A phenylalanine near the end of the target chain offered its aromatic ring to a cluster of binder side chains. It marked one end of a long site on a DUF433 domain-containing protein from Cyanobacteriota, the target of an 83-residue minibinder. All structures and binding effects described here were computed, and none was measured.

Target sequence: MTITATEYKYVQLDDRNIPIIEGTSMKIVELLTSVKAYGWTPEELLQSYPHLTLSKIYSALAYYLDNQQEIDADIERREKYVKHLEQEAGESPFAARMRDQGLLK

Starting binder: RREAARRILEEEYPRLRLFEIAFPEFVPDVKEIRDALEVGSLGEALEAAERILEAFRGEDAPPPAVRHARELIRREYRRERRQ

Predicted complex (target, then binder):
Amino acid sequence: MTITATEYKYVQLDDRNIPIIEGTSMKIVELLTSVKAYGWTPEELLQSYPHLTLSKIYSALAYYLDNQQEIDADIERREKYVKHLEQEAGESPFAARMRDQGLLK
Amino acid sequence: RREAARRILEEEYPRLRLFEIAFPEFVPDVKEIRDALEVGSLGEALEAAERILEAFRGEDAPPPAVRHARELIRREYRRERRQ
Repeated sequence: MTITATEYKYVQLDDRNIPIIEGTSMKIVELLTSVKAYGWTPEELLQSYPHLTLSKIYSALAYYLDNQQEIDADIERREKYVKHLEQEAGESPFAARMRDQGLLK
Repeated sequence: RREAARRILEEEYPRLRLFEIAFPEFVPDVKEIRDALEVGSLGEALEAAERILEAFRGEDAPPPAVRHARELIRREYRRERRQ
């Protein structure tokens, strides 16, 4: 597997060219969505991601800010893809089971 | 009971949607959590959340949105079964 360095000490690109935090499988987009979901500060992020350090977190955030247009576009693409998957998936297996059981009861 | 499940859904689903952006492969499982919570089926919602967390076994940290949702669902599931 190929890891490509960036100008940011703790940010690398994996073999699919996705930005990750050095020494981890954690994508920068995963960190960003957690920040958006919880409004967490870097110190608060460590409570859920104790394998990280503040240096790694700040480096990832700096990388995001310097590449914001590209990463925001990727997030938007992911949002559309999620919506597409929901439309293509249709009814979940659970919902189908409940309808069948409810109709019989 | 059904109100507890709906409150969990209302509070946690926006965070689960953000988890899906990072991990689109779990869209079907998150949809199952939502559908189960909508009808008050805490047991089925718990199973779906636990399936996601099992896929992260061996990873450095479990996804917080799923872990937190699972804990809230489990707490209500246990409370309901004791009643």

That ring, Phe94, lay against the binder's second and third helices. The first helix reached from target Ala37 and Tyr38 to Val82 and Glu86, while the fourth met target Tyr38, Trp40 and Tyr49. A script chose the mutations, and each variant was built on and compared with the best design so far, called the baseline.

The first variant changed glutamate 20 to glutamine and lysine 31 to isoleucine. Per the model, the pair probably did not alter affinity, and the starting design remained the baseline. In the first helix, Gln20 stayed against target Val82 and added a hydrogen bond to Glu86. In the second, Ile31 gave up lysine's hydrogen bond to the target's Gly90 backbone but rested against Glu86 as well as Ser92. Gains and losses may have balanced.

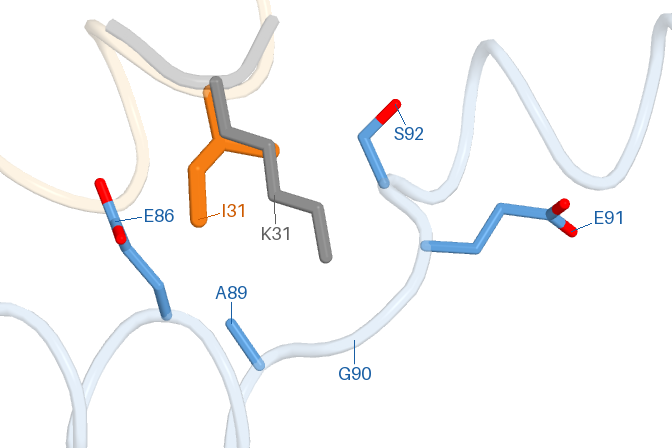
Lysine 31 (gray) to isoleucine (orange), with target Glu86, Gly90 and Ser92 in blue. Dashes in these pictures mark polar contacts in a single prediction; the description keeps to bonds found in a majority of the models.

Proline 24 to asparagine with lysine 31 to histidine made, by the model's reckoning, a weaker binder than the baseline. The loop proline had lain against target Tyr81 and Val82; asparagine kept Tyr81, left Val82 and hydrogen-bonded to the Arg78 backbone. His31 exchanged target Gly90 and Ser92 for Glu86. The binder also shifted on the target, perhaps because proline's rigid ring had helped set the loop.

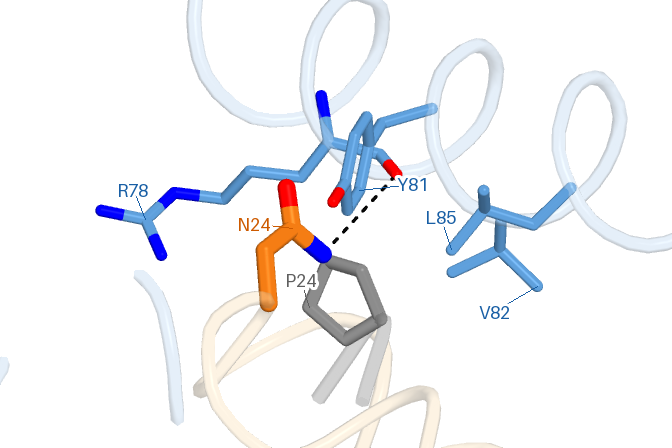
Proline 24 to asparagine, beside target Arg78, Tyr81 and Val82.

When arginine 15 to valine and glutamate 20 to histidine were introduced into the first helix, predicted binding was greatly weakened. Val15 still touched target Ala37 and Tyr38, but its hydrocarbon side chain could not donate arginine's hydrogen bond to the Ala37 backbone. His20 stayed on target Val82, although binder Pro24 and Val27 lost contact with it. Either mutation could have contributed.

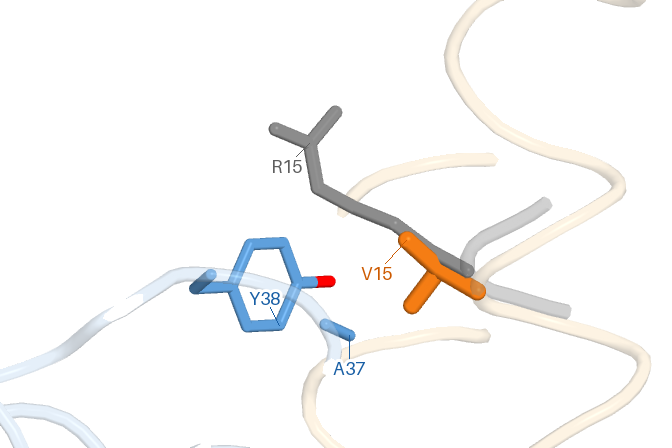
Arginine 15 to valine, with target Ala37 and Tyr38.

Changing arginine 15 to glutamate and arginine 17 to histidine probably lowered affinity sharply, per the model. Glu15 retained only the contact with target Tyr38. Nearby in the first helix, the shorter, mostly neutral His17 merely grazed target Glu86, where arginine had formed a salt bridge. Both positions plausibly benefited from arginine's reach and hydrogen-bonding tip.

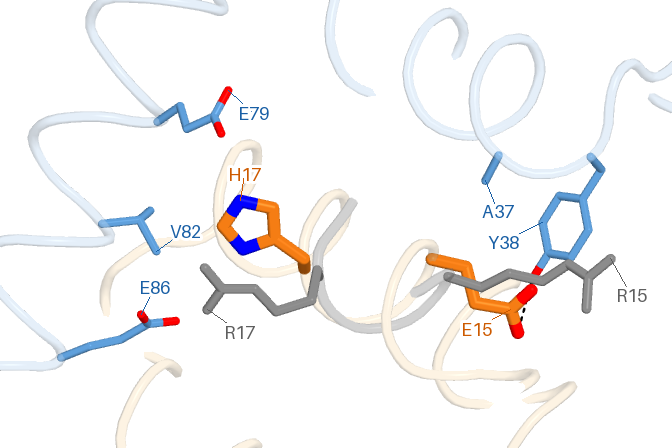
Arginine 15 to glutamate and arginine 17 to histidine, with target Ala37, Tyr38 and Glu86.

The variant combining arginine 17 to glutamate with lysine 31 to histidine was computed to be a weaker binder. Glu17 made no lasting target contact, as might be expected of an acid replacing the salt-bridge partner of target Glu86. His31 again settled against that same glutamate, without lysine's bond to target Gly90.

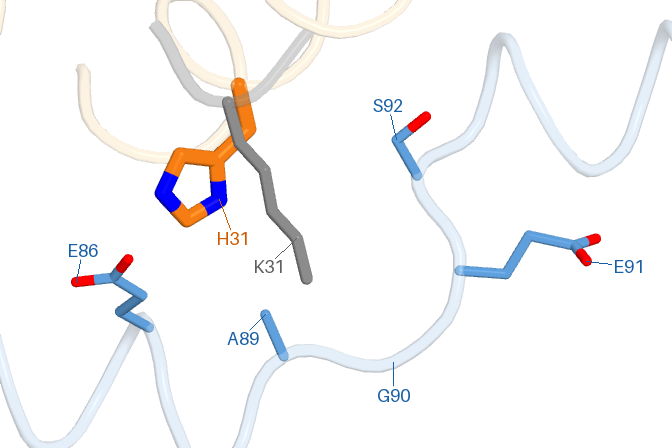
Lysine 31 to histidine, near target Glu86, Gly90 and Ser92.

With arginine 15 to valine and leucine 18 to aspartate in the first helix, modelled binding was weakened. Val15 again lacked the bond to the target backbone. Leu18 had covered target Lys36 and Ala37, whereas Asp18 met Thr33 and Ala37. A carboxylate is costly to withdraw from water and probably suited this patch poorly, though its effect was not isolated.

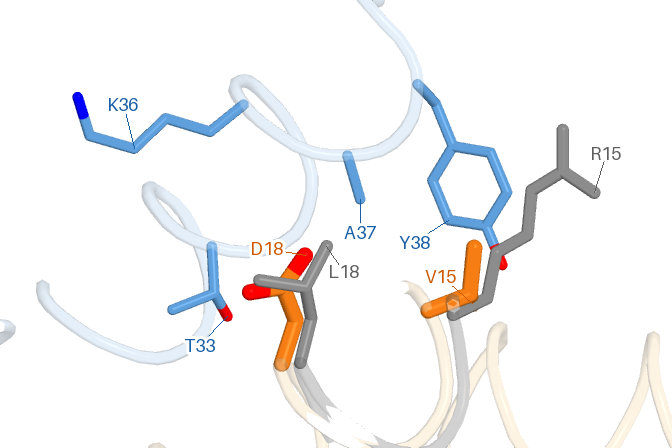
Leucine 18 to aspartate and arginine 15 to valine, with target Thr33, Lys36, Ala37 and Tyr38.

Per the model, alanine 22 to lysine together with glutamate 44 to glycine probably cost a great deal of affinity. At the end of the first helix, Ala22 had nestled against target Glu30 while its backbone hydrogen-bonded to Lys27 and Arg78. Lys22 only brushed target Glu30, suggesting that a long, positive side chain fitted badly near those basic residues. In the third helix, Gly44 lost the salt bridge to target Arg97 and most of the contact with Phe94.

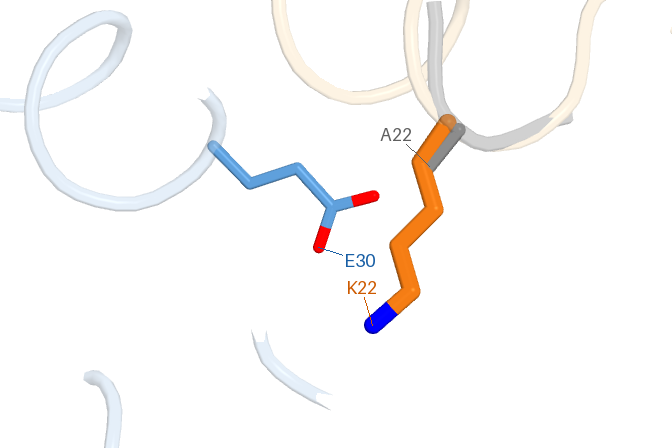
Alanine 22 to lysine near target Glu30, with the old binder superimposed on the new pose.

Tyrosine 13 to tryptophan with proline 24 to lysine gave a weaker binder, by the model's reckoning. Neither aromatic residue at position 13, in the first helix, did more than skim target Glu86. Lys24 kept target Tyr81 but lost Val82, and binder Ile21 and Ala22 parted from target Thr33 and Glu30, respectively. This again hinted that proline organized its surroundings.

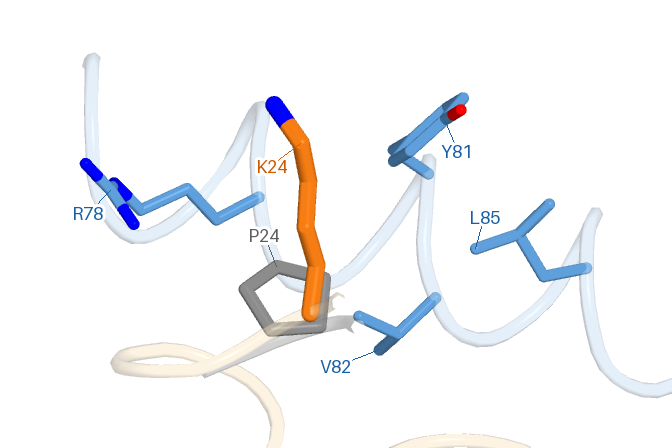
Proline 24 to lysine, beside target Tyr81, Val82 and Leu85.

When alanine 65 to leucine and glutamate 71 to aspartate entered the fourth helix, predicted binding improved, and this variant became the baseline. Ala65 had hydrogen-bonded through its backbone to target Tyr38; leucine instead laid its larger side chain against Tyr38 and Thr33. Position 71 had no persistent target contact before or after. Added nonpolar packing was therefore the likelier cause, even though binder Ile21 and Pro64 each gave up some contact.

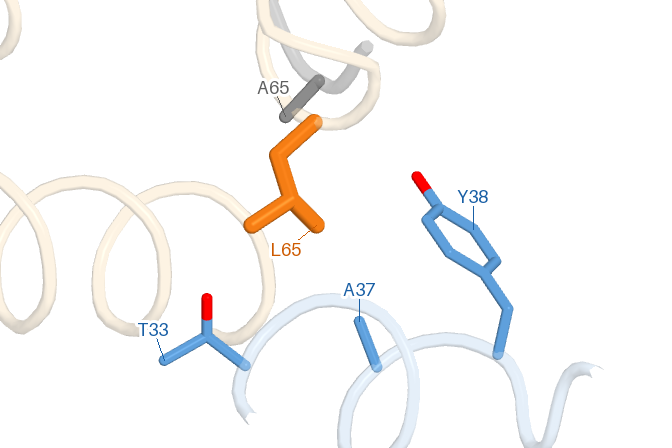
Alanine 65 to leucine, with target Thr33, Ala37 and Tyr38.

Glutamate 32 to aspartate and alanine 61 to isoleucine probably reduced affinity severely, according to the model. In the second helix, Asp32 traded contact with target Pro93 for a hydrogen bond to Ser92. Loop residue 61 moved from target Tyr49 to Pro50 and His51. Binder Leu65 also left target Thr33, and binder Arg34 lost a salt bridge to target Glu86, so the disturbance seemed to spread.

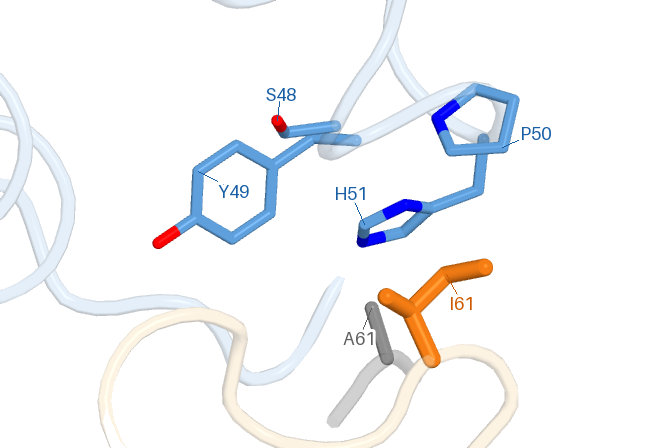
Alanine 61 to isoleucine, near target Tyr49, Pro50 and His51.

The variant carrying histidine 68 to lysine and arginine 79 to glutamate was reckoned a stronger binder by the model, and both fourth-helix mutations were carried forward. Like histidine, Lys68 lay against target Tyr38 and Trp40, while binder position 79 remained without stable contact. Elsewhere, binder Lys31 gained contact with target Glu91. A flexible chain with a positive tip can suit aromatic rings, but the contacts alone did not explain the gain.

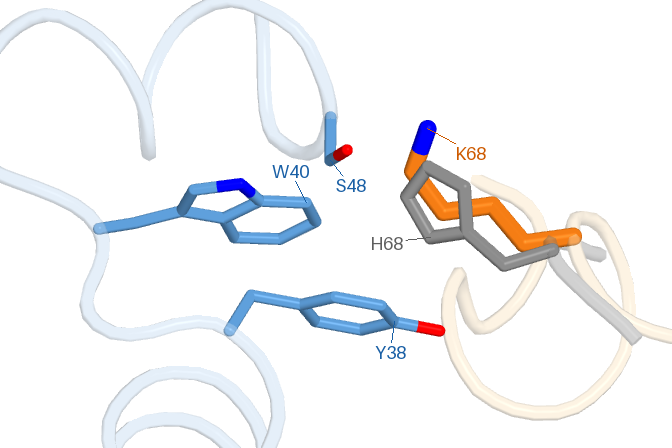
Histidine 68 to lysine, with target Tyr38, Trp40 and Ser48.

Introducing leucine 18 to glutamine and glutamate 32 to tyrosine left predicted binding essentially unchanged, and neither was kept. Gln18 preserved leucine's contacts with target Thr33, Lys36 and Ala37. Tyr32 stayed against target Pro93 and Phe94, replacing a salt bridge to Arg97 with a hydrogen bond. Each apparently did much of its predecessor's work.

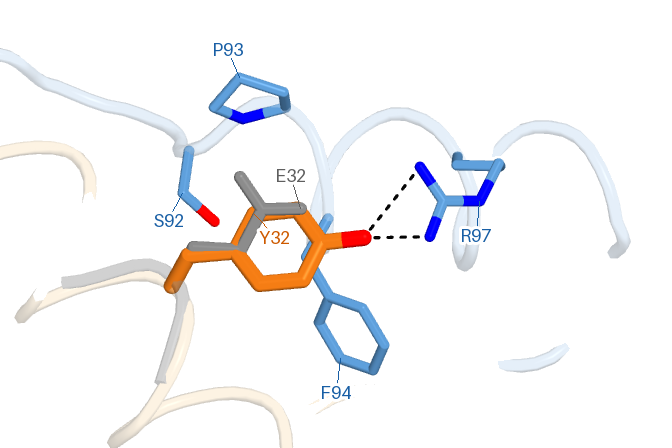
Glutamate 32 to tyrosine, beside target Pro93, Phe94 and Arg97.

Per the model, glutamate 20 to aspartate with alanine 22 to glutamate probably lowered affinity. Glu22 formed salt bridges with target Lys27 and Arg78, but lost alanine's backbone hydrogen bond and brought its charge close to target Glu30. Asp20, still on target Val82, sat near the similarly negative Glu86. Repulsion may have outweighed the new attractions.

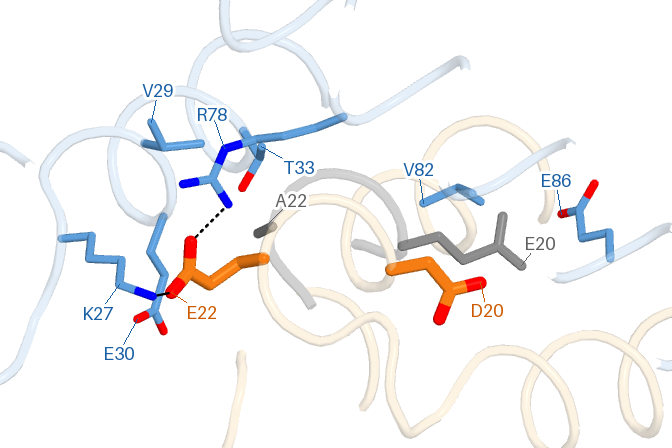
Alanine 22 to glutamate and glutamate 20 to aspartate, with target Lys27, Glu30, Arg78 and Glu86.

Returning leucine 65 to alanine and lysine 68 to histidine produced a far weaker binder, by the model's reckoning. Ala65 recovered its backbone bond to target Tyr38 but surrendered leucine's packing, and His68 scarcely reached Tyr38 and no longer met target Trp40. Because binder Asp71 and Glu79 remained, this variant isolated the value of Leu65 and Lys68 as a pair.

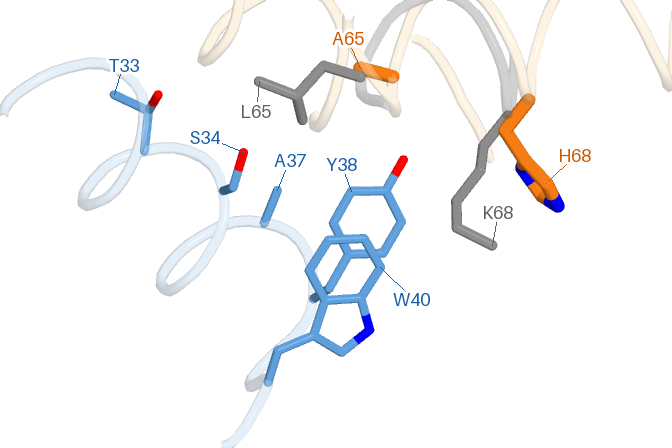
Leucine 65 to alanine and lysine 68 to histidine, with target Thr33, Tyr38 and Trp40.

When arginine 15 to phenylalanine and lysine 31 to alanine were introduced, computed binding fell steeply. Phe15 touched target Ala37 and Tyr38 as arginine had, but offered no charge or polar tip. Ala31 lost target Glu91 and hardly reached Ser92. Lost packing at position 31 may have compounded the removal of arginine.

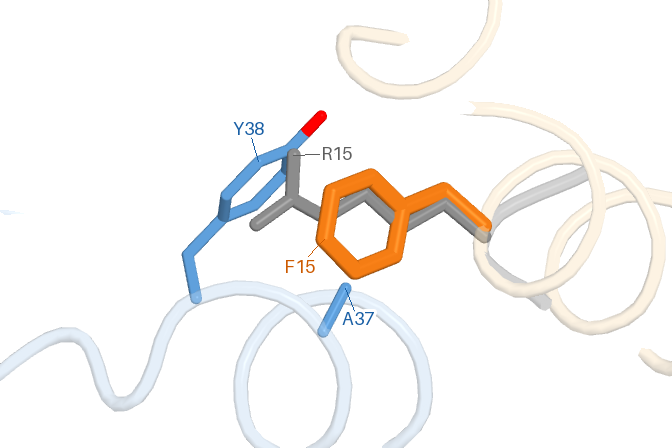
Arginine 15 to phenylalanine, with target Ala37 and Tyr38.

Glutamate 20 to leucine with lysine 31 to isoleucine probably boosted affinity, per the model, and both joined the baseline. Leu20 gave target Val82 a nonpolar partner in place of an acid, while Ile31 kept target Ser92 and exchanged Glu91 for Glu86. Ile31 had brought no net gain alongside Gln20, which pointed toward leucine, although the different baselines left that inference uncertain.

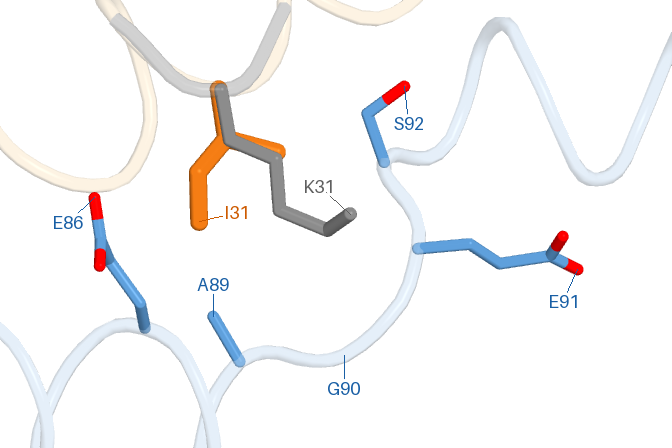
Lysine 31 to isoleucine, near target Glu86, Glu91 and Ser92.

This last variant was the best overall and was predicted to bind far better than the start, with a confidently modelled interface. It carried the new residues Leu20, Ile31, Leu65, Lys68, Asp71 and Glu79.

Final binder: RREAARRILEEEYPRLRLFLIAFPEFVPDVIEIRDALEVGSLGEALEAAERILEAFRGEDAPPPLVRKARDLIRREYREERRQ

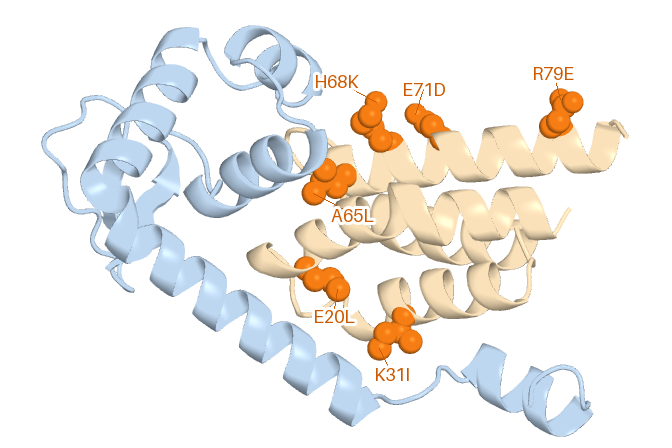
The final complex, with the target pale blue, the binder pale orange and side chains that differ from the start as orange spheres.

The predictions favored a binder with leucine at 65 and lysine at 68 around target Tyr38, and nonpolar side chains at 20 and 31 facing target Val82 and Ser92. They also favored keeping the binder's long, polar Arg15 by target Ala37, positive Arg17 by target Glu86, small Ala22 by target Glu30 and rigid Pro24 by target Tyr81. Binder Glu32, Ala36, Val39 and Glu44 surrounded target Phe94, and tyrosine at 32 was tolerated together with glutamine at 18.

The changes to avoid, with the caution that all were tested in pairs, were replacing binder Arg15, Arg17 or Pro24, putting aspartate at 18, 20 or 32, placing a long charged residue at 22, using histidine at 20 or 31, enlarging Ala61, and cutting back the side chains at 31, 44 or 65. On the whole, the model preferred added nonpolar packing that left the binder's first-helix arginines in place.